Student: How does this nanobody sit on its target, an acyl-CoA thioesterase?

Target: MIELEQEDPIPQGDLALQITALPRETNGFGDIFGGWLVAQMDLAGTAMASRVAGGRVATVAIDRMAFLVPVAVGAQLSFYTQTLEIGRSSIQMMVEVWSDDPLSSEWRKVTEAVFVFVAIDGSGRTRSVPPRAR

Starting binder: QVQLVESGGALVQPGGSLRLSCAASGFTVSKYLMRWYRQAPGKEREWVAGIAGVLIFASYEDSVKGRFTISRDDARNTVYLQMNSLKPEDTAVYYCAKMEGGNSRSEVAYWGQGTQVTVSS

A model of the two together, with the target as the first chain:
Amino acid sequence: MIELEQEDPIPQGDLALQITALPRETNGFGDIFGGWLVAQMDLAGTAMASRVAGGRVATVAIDRMAFLVPVAVGAQLSFYTQTLEIGRSSIQMMVEVWSDDPLSSEWRKVTEAVFVFVAIDGSGRTRSVPPRAR
Amino acid sequence: QVQLVESGGALVQPGGSLRLSCAASGFTVSKYLMRWYRQAPGKEREWVAGIAGVLIFASYEDSVKGRFTISRDDARNTVYLQMNSLKPEDTAVYYCAKMEGGNSRSEVAYWGQGTQVTVSS
Repeated sequence: MIELEQEDPIPQGDLALQITALPRETNGFGDIFGGWLVAQMDLAGTAMASRVAGGRVATVAIDRMAFLVPVAVGAQLSFYTQTLEIGRSSIQMMVEVWSDDPLSSEWRKVTEAVFVFVAIDGSGRTRSVPPRAR
Repeated sequence: QVQLVESGGALVQPGGSLRLSCAASGFTVSKYLMRWYRQAPGKEREWVAGIAGVLIFASYEDSVKGRFTISRDDARNTVYLQMNSLKPEDTAVYYCAKMEGGNSRSEVAYWGQGTQVTVSS
């Protein structure tokens, strides 16, 4: 399935990562490993949070996470990020994962979570997030 | 046609409670980051609370944490702000906002017309 963009432009935020779920990403039962999915979400969030912070960030928390729809091997996954809140040093970011289902060609959200990042300096100590330009 | 209609603003005594409603049409509130902002006379509009996601993630400005609760009724396509323990400094016009998609900017796509909340003895 490859024609999803014309049905429903639902994802919130900016596309940060797009990847195919390969057989090597399966758990011992042949299902796509949830831990791998979380790792990709963290990578997507880190890339965007580092732009917000103007430098290094560290993941300090993942809020509640829902695995809404199983991920099939071969599914194309798209990771969208949206900044929810910027504190003095912290960035709360929603990470949404959307997939086409290869069997039904339905475009649907497979998971979401809020990731919390903190801005850090070159020594790994917490620093302030710069004021937004514009 | 996107519309946001706030209601529930009133005059209330300090320590009182109000529930604001934001009835939305033209889009599905659960699919977007929704926020409440407020603007006191002579001041800039400031963020108060936000709500997003299927699991319903809520965030709050520090001065309202523990007193205000943002919520959402997806069947009615409506966002609420429950305001408890109201203080005179909460006096403002309260606005519902549908936010633009995420980036380093928190830009508002659409504003409601606002509802006046006045806290005085």

Tutor: Every structure and binding effect here is computed, not measured. Numbering is sequential along each chain. In the binder's CDR2, V54, L55 and I56 make backbone hydrogen bonds to target R64 or E112, while F57 rests against target residues including M94 and V114. CDR1 meets target Q12, Q82 and L84, framework W47 touches target E85, and CDR3 reaches target Q82, A133 and R134.

Student: Binder K31, in CDR1, only grazes target Q12. Is the K31Y mutant predicted to bind more strongly?

Tutor: Yes, it appears to, and it becomes the best design so far. Y31 hydrogen-bonds to the backbone of target E7 and lies against P9, whose ring probably suits an aromatic neighbour. Binder G102 and N103 also gain contacts.

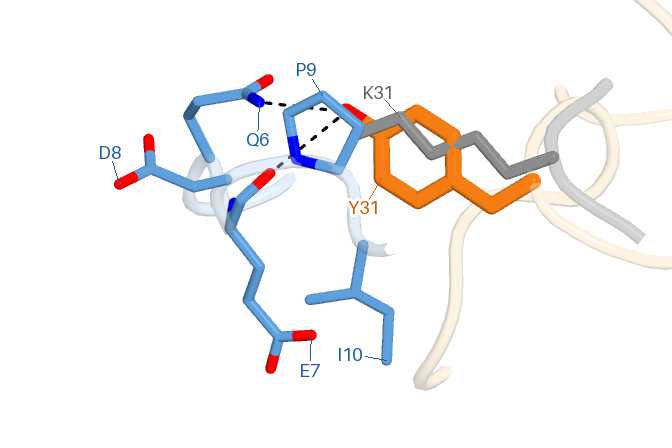
K31Y near target E7, D8 and P9, with the old side chain gray, the new one orange and target residues blue. Each close-up shows one of several predicted models, with close polar atoms joined by dashes; a bond that most other predictions lack is treated as absent in the text.

Student: Binder A52 brushes target L84 and M94, L55 lies along target R64 to A66, G101 hydrogen-bonds to target Q82, and N103 to target D14 and T81. Does A52V/L55I/G101R/N103Y reduce binding?

Tutor: Yes, predicted binding falls sharply, and no reliable pose emerges. Added bulk may be responsible, but this mutant cannot single out one mutation.

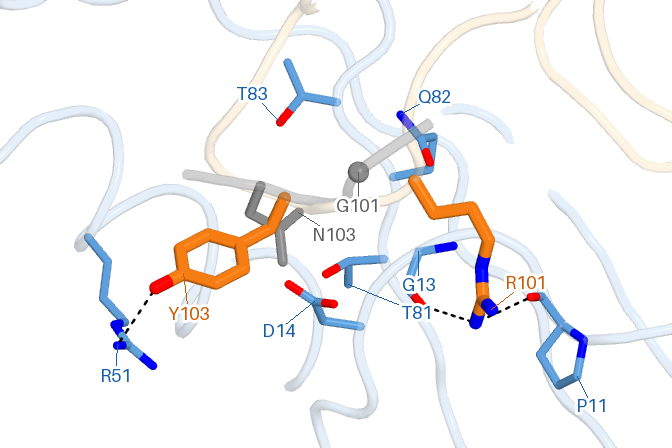
N103Y and G101R near target D14, T81 and Q82.

Student: N103, in CDR3, also nestles against target M48 and M93. Can I order N103Y alone without worrying about losing binding?

Tutor: No, binding is expected to drop steeply, with no dependable placement. Tyrosine probably cannot fit where asparagine does or reproduce its hydrogen bonds.

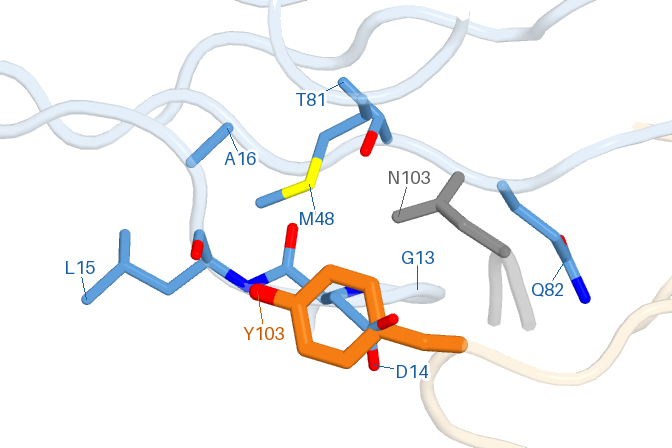
N103Y, overlaid on the earlier pose, near target D14, M48 and T81.

Student: I'm planning to introduce Y32H, where the CDR1 tyrosine leans on target Q12. What happens to binding?

Tutor: Predicted binding decreases greatly, and the pose becomes uncertain. The smaller, more polar ring may support this contact less well.

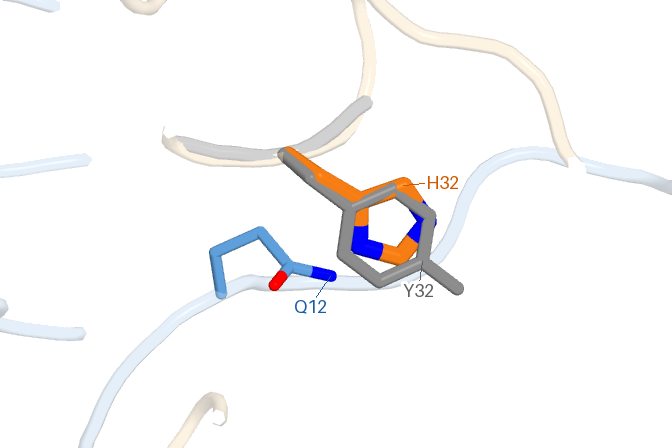
Y32H, overlaid on the earlier pose, beside target Q12.

Student: Binder I56 hydrogen-bonds to target R64 through its backbone. Is binding lost with I56A?

Tutor: No, a gain is predicted, so I56A joins K31Y in the best design so far. A56 makes no lasting target contact, but neighbouring F57 now touches target Q92. Trimming the side chain may let CDR2 settle differently.

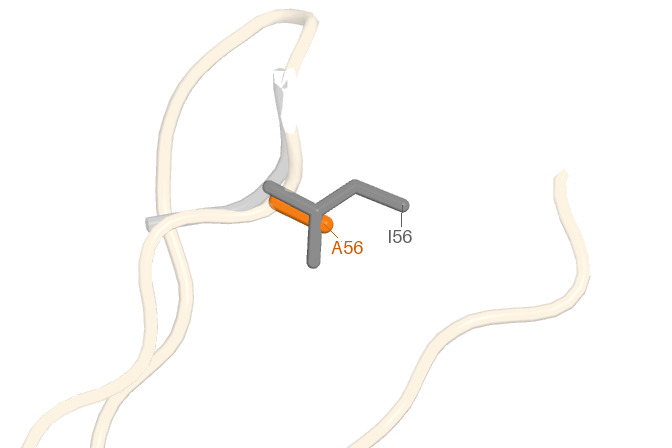
I56A, with no target residue close enough to draw.

Student: Binder Y31 now covers target E7 to P9, L55 touches target R64 and A66, G101 bonds to target Q82, and R105 sits against the like-charged target R132. Is Y31S/L55F/G101R/R105E predicted to bind more strongly?

Tutor: No, it appears to bind more weakly. F55 lies along target R64 to A66, R101 reaches target P11 and Q12, and E105 meets target I86. However, S31 hardly reaches the target, and binder T28 and Y32 lose contacts with target E7. Those losses may outweigh the gains.

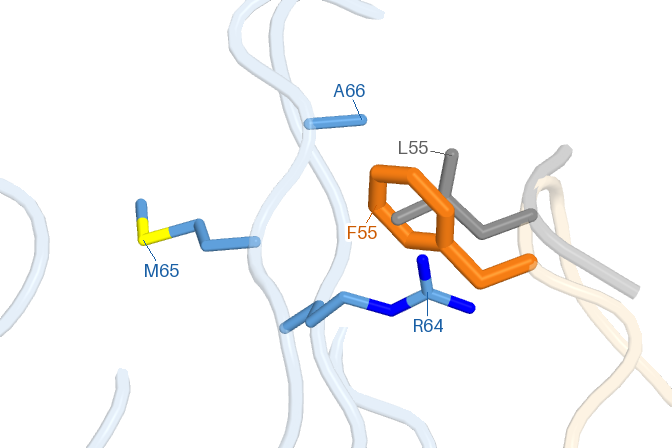
L55F beside target R64, M65 and A66.

Student: G102, in CDR3, shares a backbone-to-backbone hydrogen bond with target T83. Does G102A reduce binding?

Tutor: Yes, the predicted reduction is large, with no trustworthy pose. Such a close approach probably needs glycine's small size or backbone freedom.

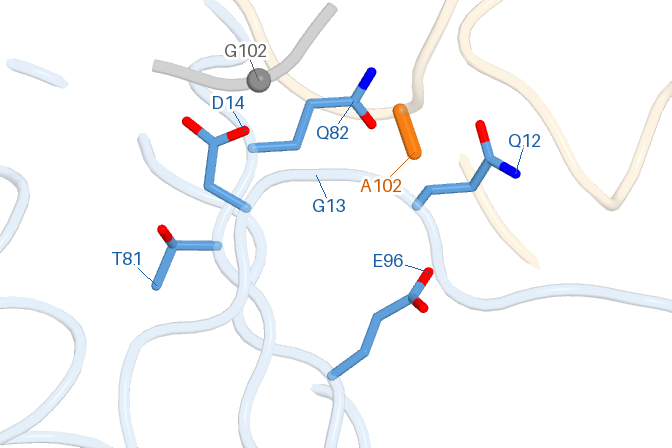
G102A, overlaid on the earlier pose, near target Q12, G13 and Q82.

Student: Binder N103 still bonds to target D14 and T81 and touches M48. Can I safely order N103V?

Tutor: No, modelled binding drops heavily, and no convincing pose remains. Valine is close to asparagine in size, so this result and N103Y together suggest that the amide's hydrogen bonds matter.

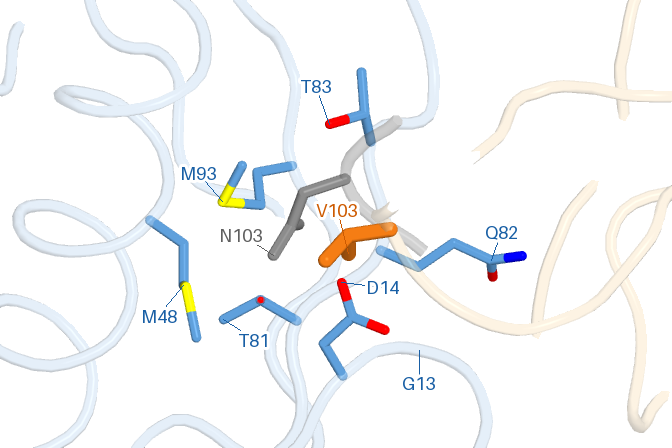
N103V, overlaid on the earlier pose, near target D14, M48 and T81.

Student: Binder R35 hydrogen-bonds to the backbone of target L84. What happens if I introduce R35N?

Tutor: Binding is predicted to decrease sharply, leaving the placement unresolved. Asparagine can donate hydrogen bonds too, but is probably too short to reach.

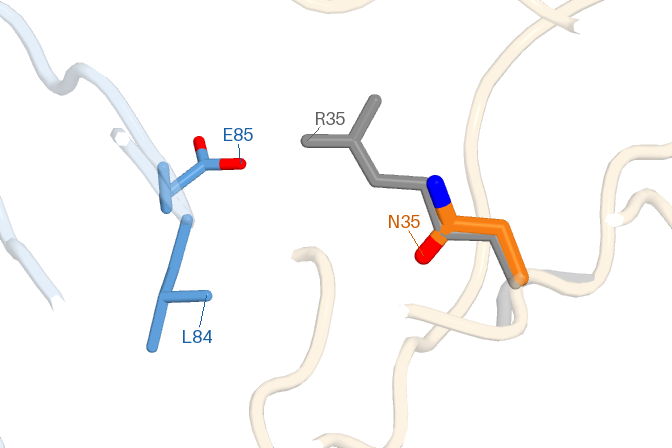
R35N, overlaid on the earlier pose, near target L84 and E85.

Student: Binder S59 skims target Q92, while Y31, L55 and N103 hold the patches around target P9, R64 and D14, respectively. Is binding lost with Y31N/L55P/S59Q/N103Y?

Tutor: Yes, computed binding declines steeply, without a reliable pose. N103Y could account for that, given its effect alone, though proline might also distort CDR2.

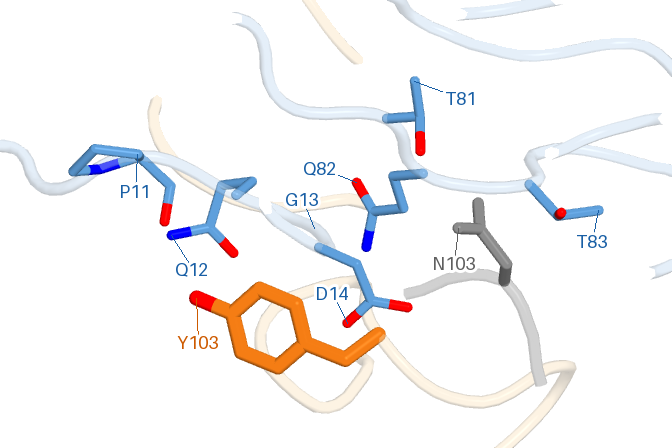
N103Y from this combination, overlaid on the earlier pose, near target D14, T81 and Q82.

Student: G53, in CDR2, makes only glancing contact with target M94 and E112. Is G53L predicted to bind more strongly?

Tutor: No, it appears to bind far more weakly, and its placement is uncertain. Leucine may crowd the site or disturb a turn that needs glycine.

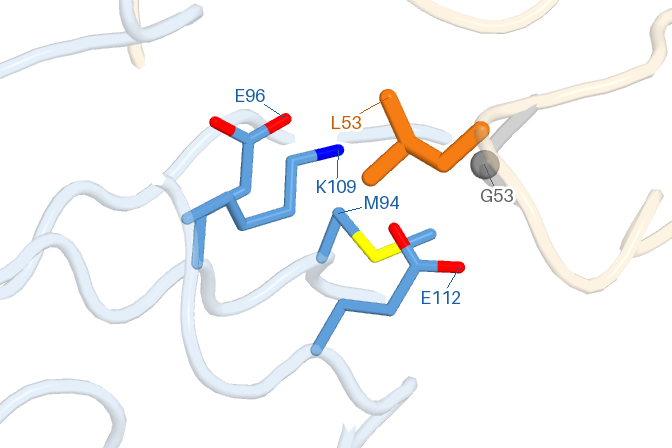
G53L near target M94, E96, K109 and E112.

Student: Binder T28 hydrogen-bonds to target E7, Y31 covers target E7 to P9, L33 touches target L84, and L55 meets target R64 and A66. Does T28V/Y31W/L33I/L55K reduce binding?

Tutor: Yes, severely in the prediction, which offers no firm pose. Removing threonine's hydroxyl or putting lysine beside target R64 could contribute, but neither is isolated.

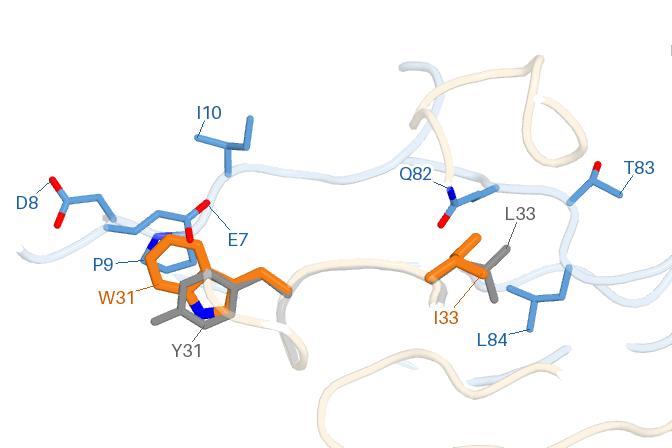
Y31W and L33I, overlaid on the earlier pose, near target E7, P9 and L84.

Student: Binder R105 presses against target R132, another positive charge. Can I order R105D without risking binding?

Tutor: No, expect a large drop in predicted binding. D105 finds no stable partner, the pose shifts, and binder T28, Y31 and Y32 lose contacts with target E7. Like glutamate earlier, aspartate forms no salt bridge with target R132, so arginine's reach and packing may matter more than its charge.

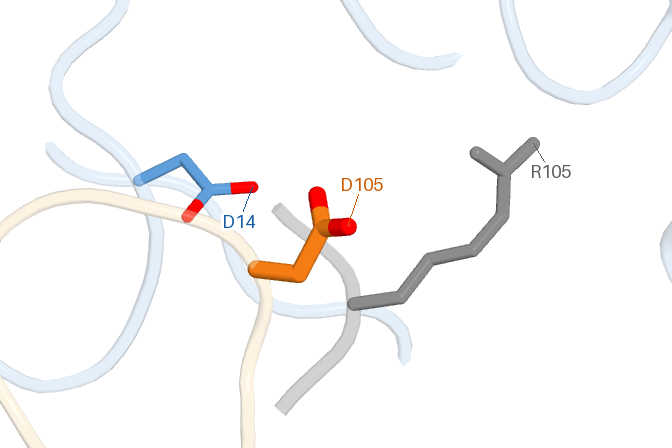
R105D near target D14, with the old binder overlaid on the new pose.

Student: I'm planning G53K, at that glycine near target M94 and E112. What happens to binding?

Tutor: Modelled binding decreases greatly. K53 forms a salt bridge with target E96 and a hydrogen bond to Q82, but approaches the positive target K109, and CDR1 loses contacts with target E7. Since leucine also fares badly, replacing glycine with something bulky is the likelier shared problem.

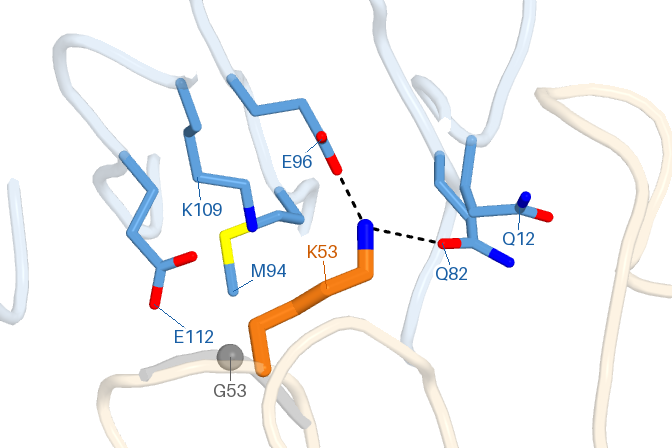
G53K among target Q82, M94, E96 and K109.

Student: Binder L33 rests against target L84. Is binding lost with L33Q?

Tutor: Yes, predicted binding declines sharply. Q33 still touches target L84 and adds a hydrogen bond to the backbone of T83, but binder Y32 and F57 lose some packing. Burying a polar amide against leucine may cost more than the bond returns.

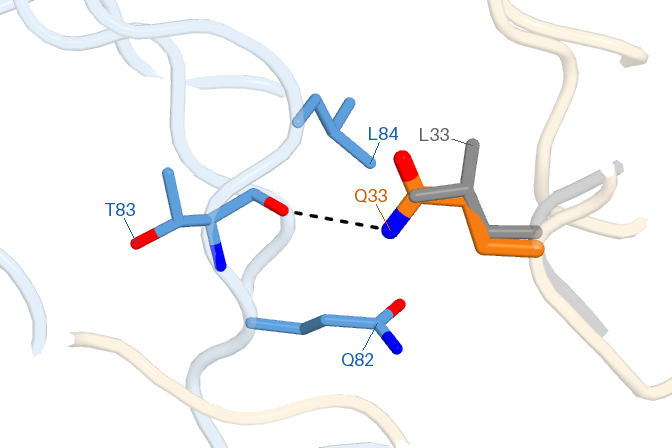
L33Q beside target Q82, T83 and L84.

Student: Binder Y31 covers target E7 to P9. A52 only brushes target L84 and M94, as S104 does target R132 and S106 target T83. Is Y31N/A52Y/S104V/S106E predicted to bind more strongly?

Tutor: Yes, it appears to, and these mutations are kept. Y52 packs against target Q12, L84 and M94 and hydrogen-bonds to E96, while E106 forms a salt bridge with target R132. N31 retains contact with target P9, and V104 makes little contact. Filling space and pairing charges plausibly help, though no single mutation can take the credit.

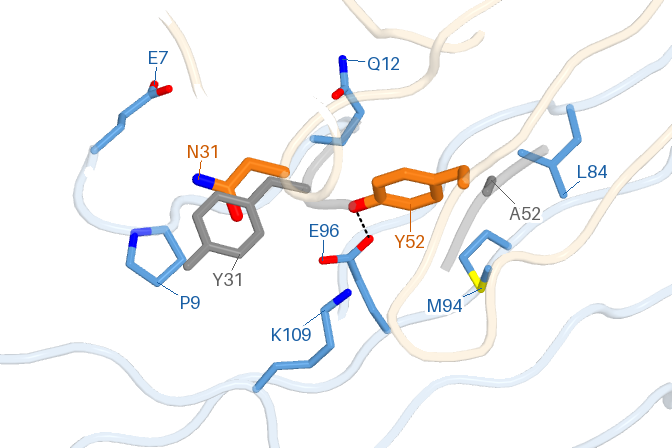
Y31N and A52Y near target P9, L84, M94 and E96.

Student: Which design is best overall?

Tutor: That one, which is K31N/A52Y/I56A/S104V/S106E relative to the start. Its predicted binding is far better than the starting design's, and its interface is modelled with confidence.

Final binder: QVQLVESGGALVQPGGSLRLSCAASGFTVSNYLMRWYRQAPGKEREWVAGIYGVLAFASYEDSVKGRFTISRDDARNTVYLQMNSLKPEDTAVYYCAKMEGGNVREEVAYWGQGTQVTVSS

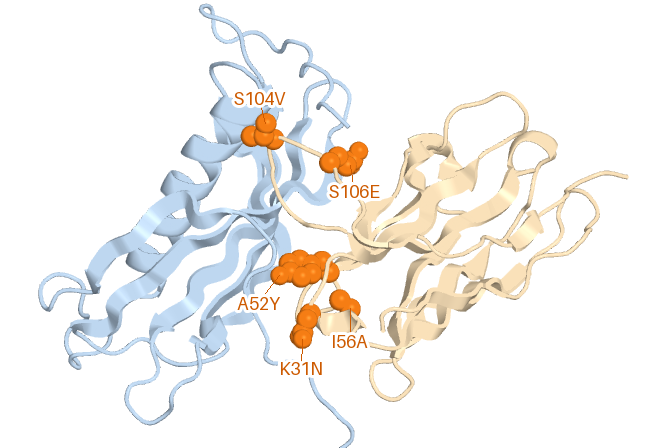
The whole final complex, with the target pale blue, the binder pale orange and side chains that differ from the start as orange spheres.

Student: So what does this target want from a binder?

Tutor: In CDR3, the predictions favor glycine at 102 and asparagine at 103, which hydrogen-bonds to target D14, T81 and T83. In CDR1, they favor tyrosine at 32 against target E7 and Q12, a hydrophobic leucine at 33, and a long hydrogen-bond donor, arginine, at 35 to reach the backbone of target L84.

In CDR2, they favor glycine at 53 and a small residue at 56, with V54, L55 and F57 lying against the target's sheet. A large aromatic at binder 52 and an acid at 106 look useful, though the evidence covers them only in combination. Binder 31 can contact target P9 as either tyrosine or asparagine.

The predictions argue against enlarging the binder's glycines at 53 and 102, removing the amide at 103, shortening R35, making 33 polar or putting an acid at 105. They also suggest weighing each new hydrogen bond or salt bridge against the contacts lost elsewhere, especially around target E7.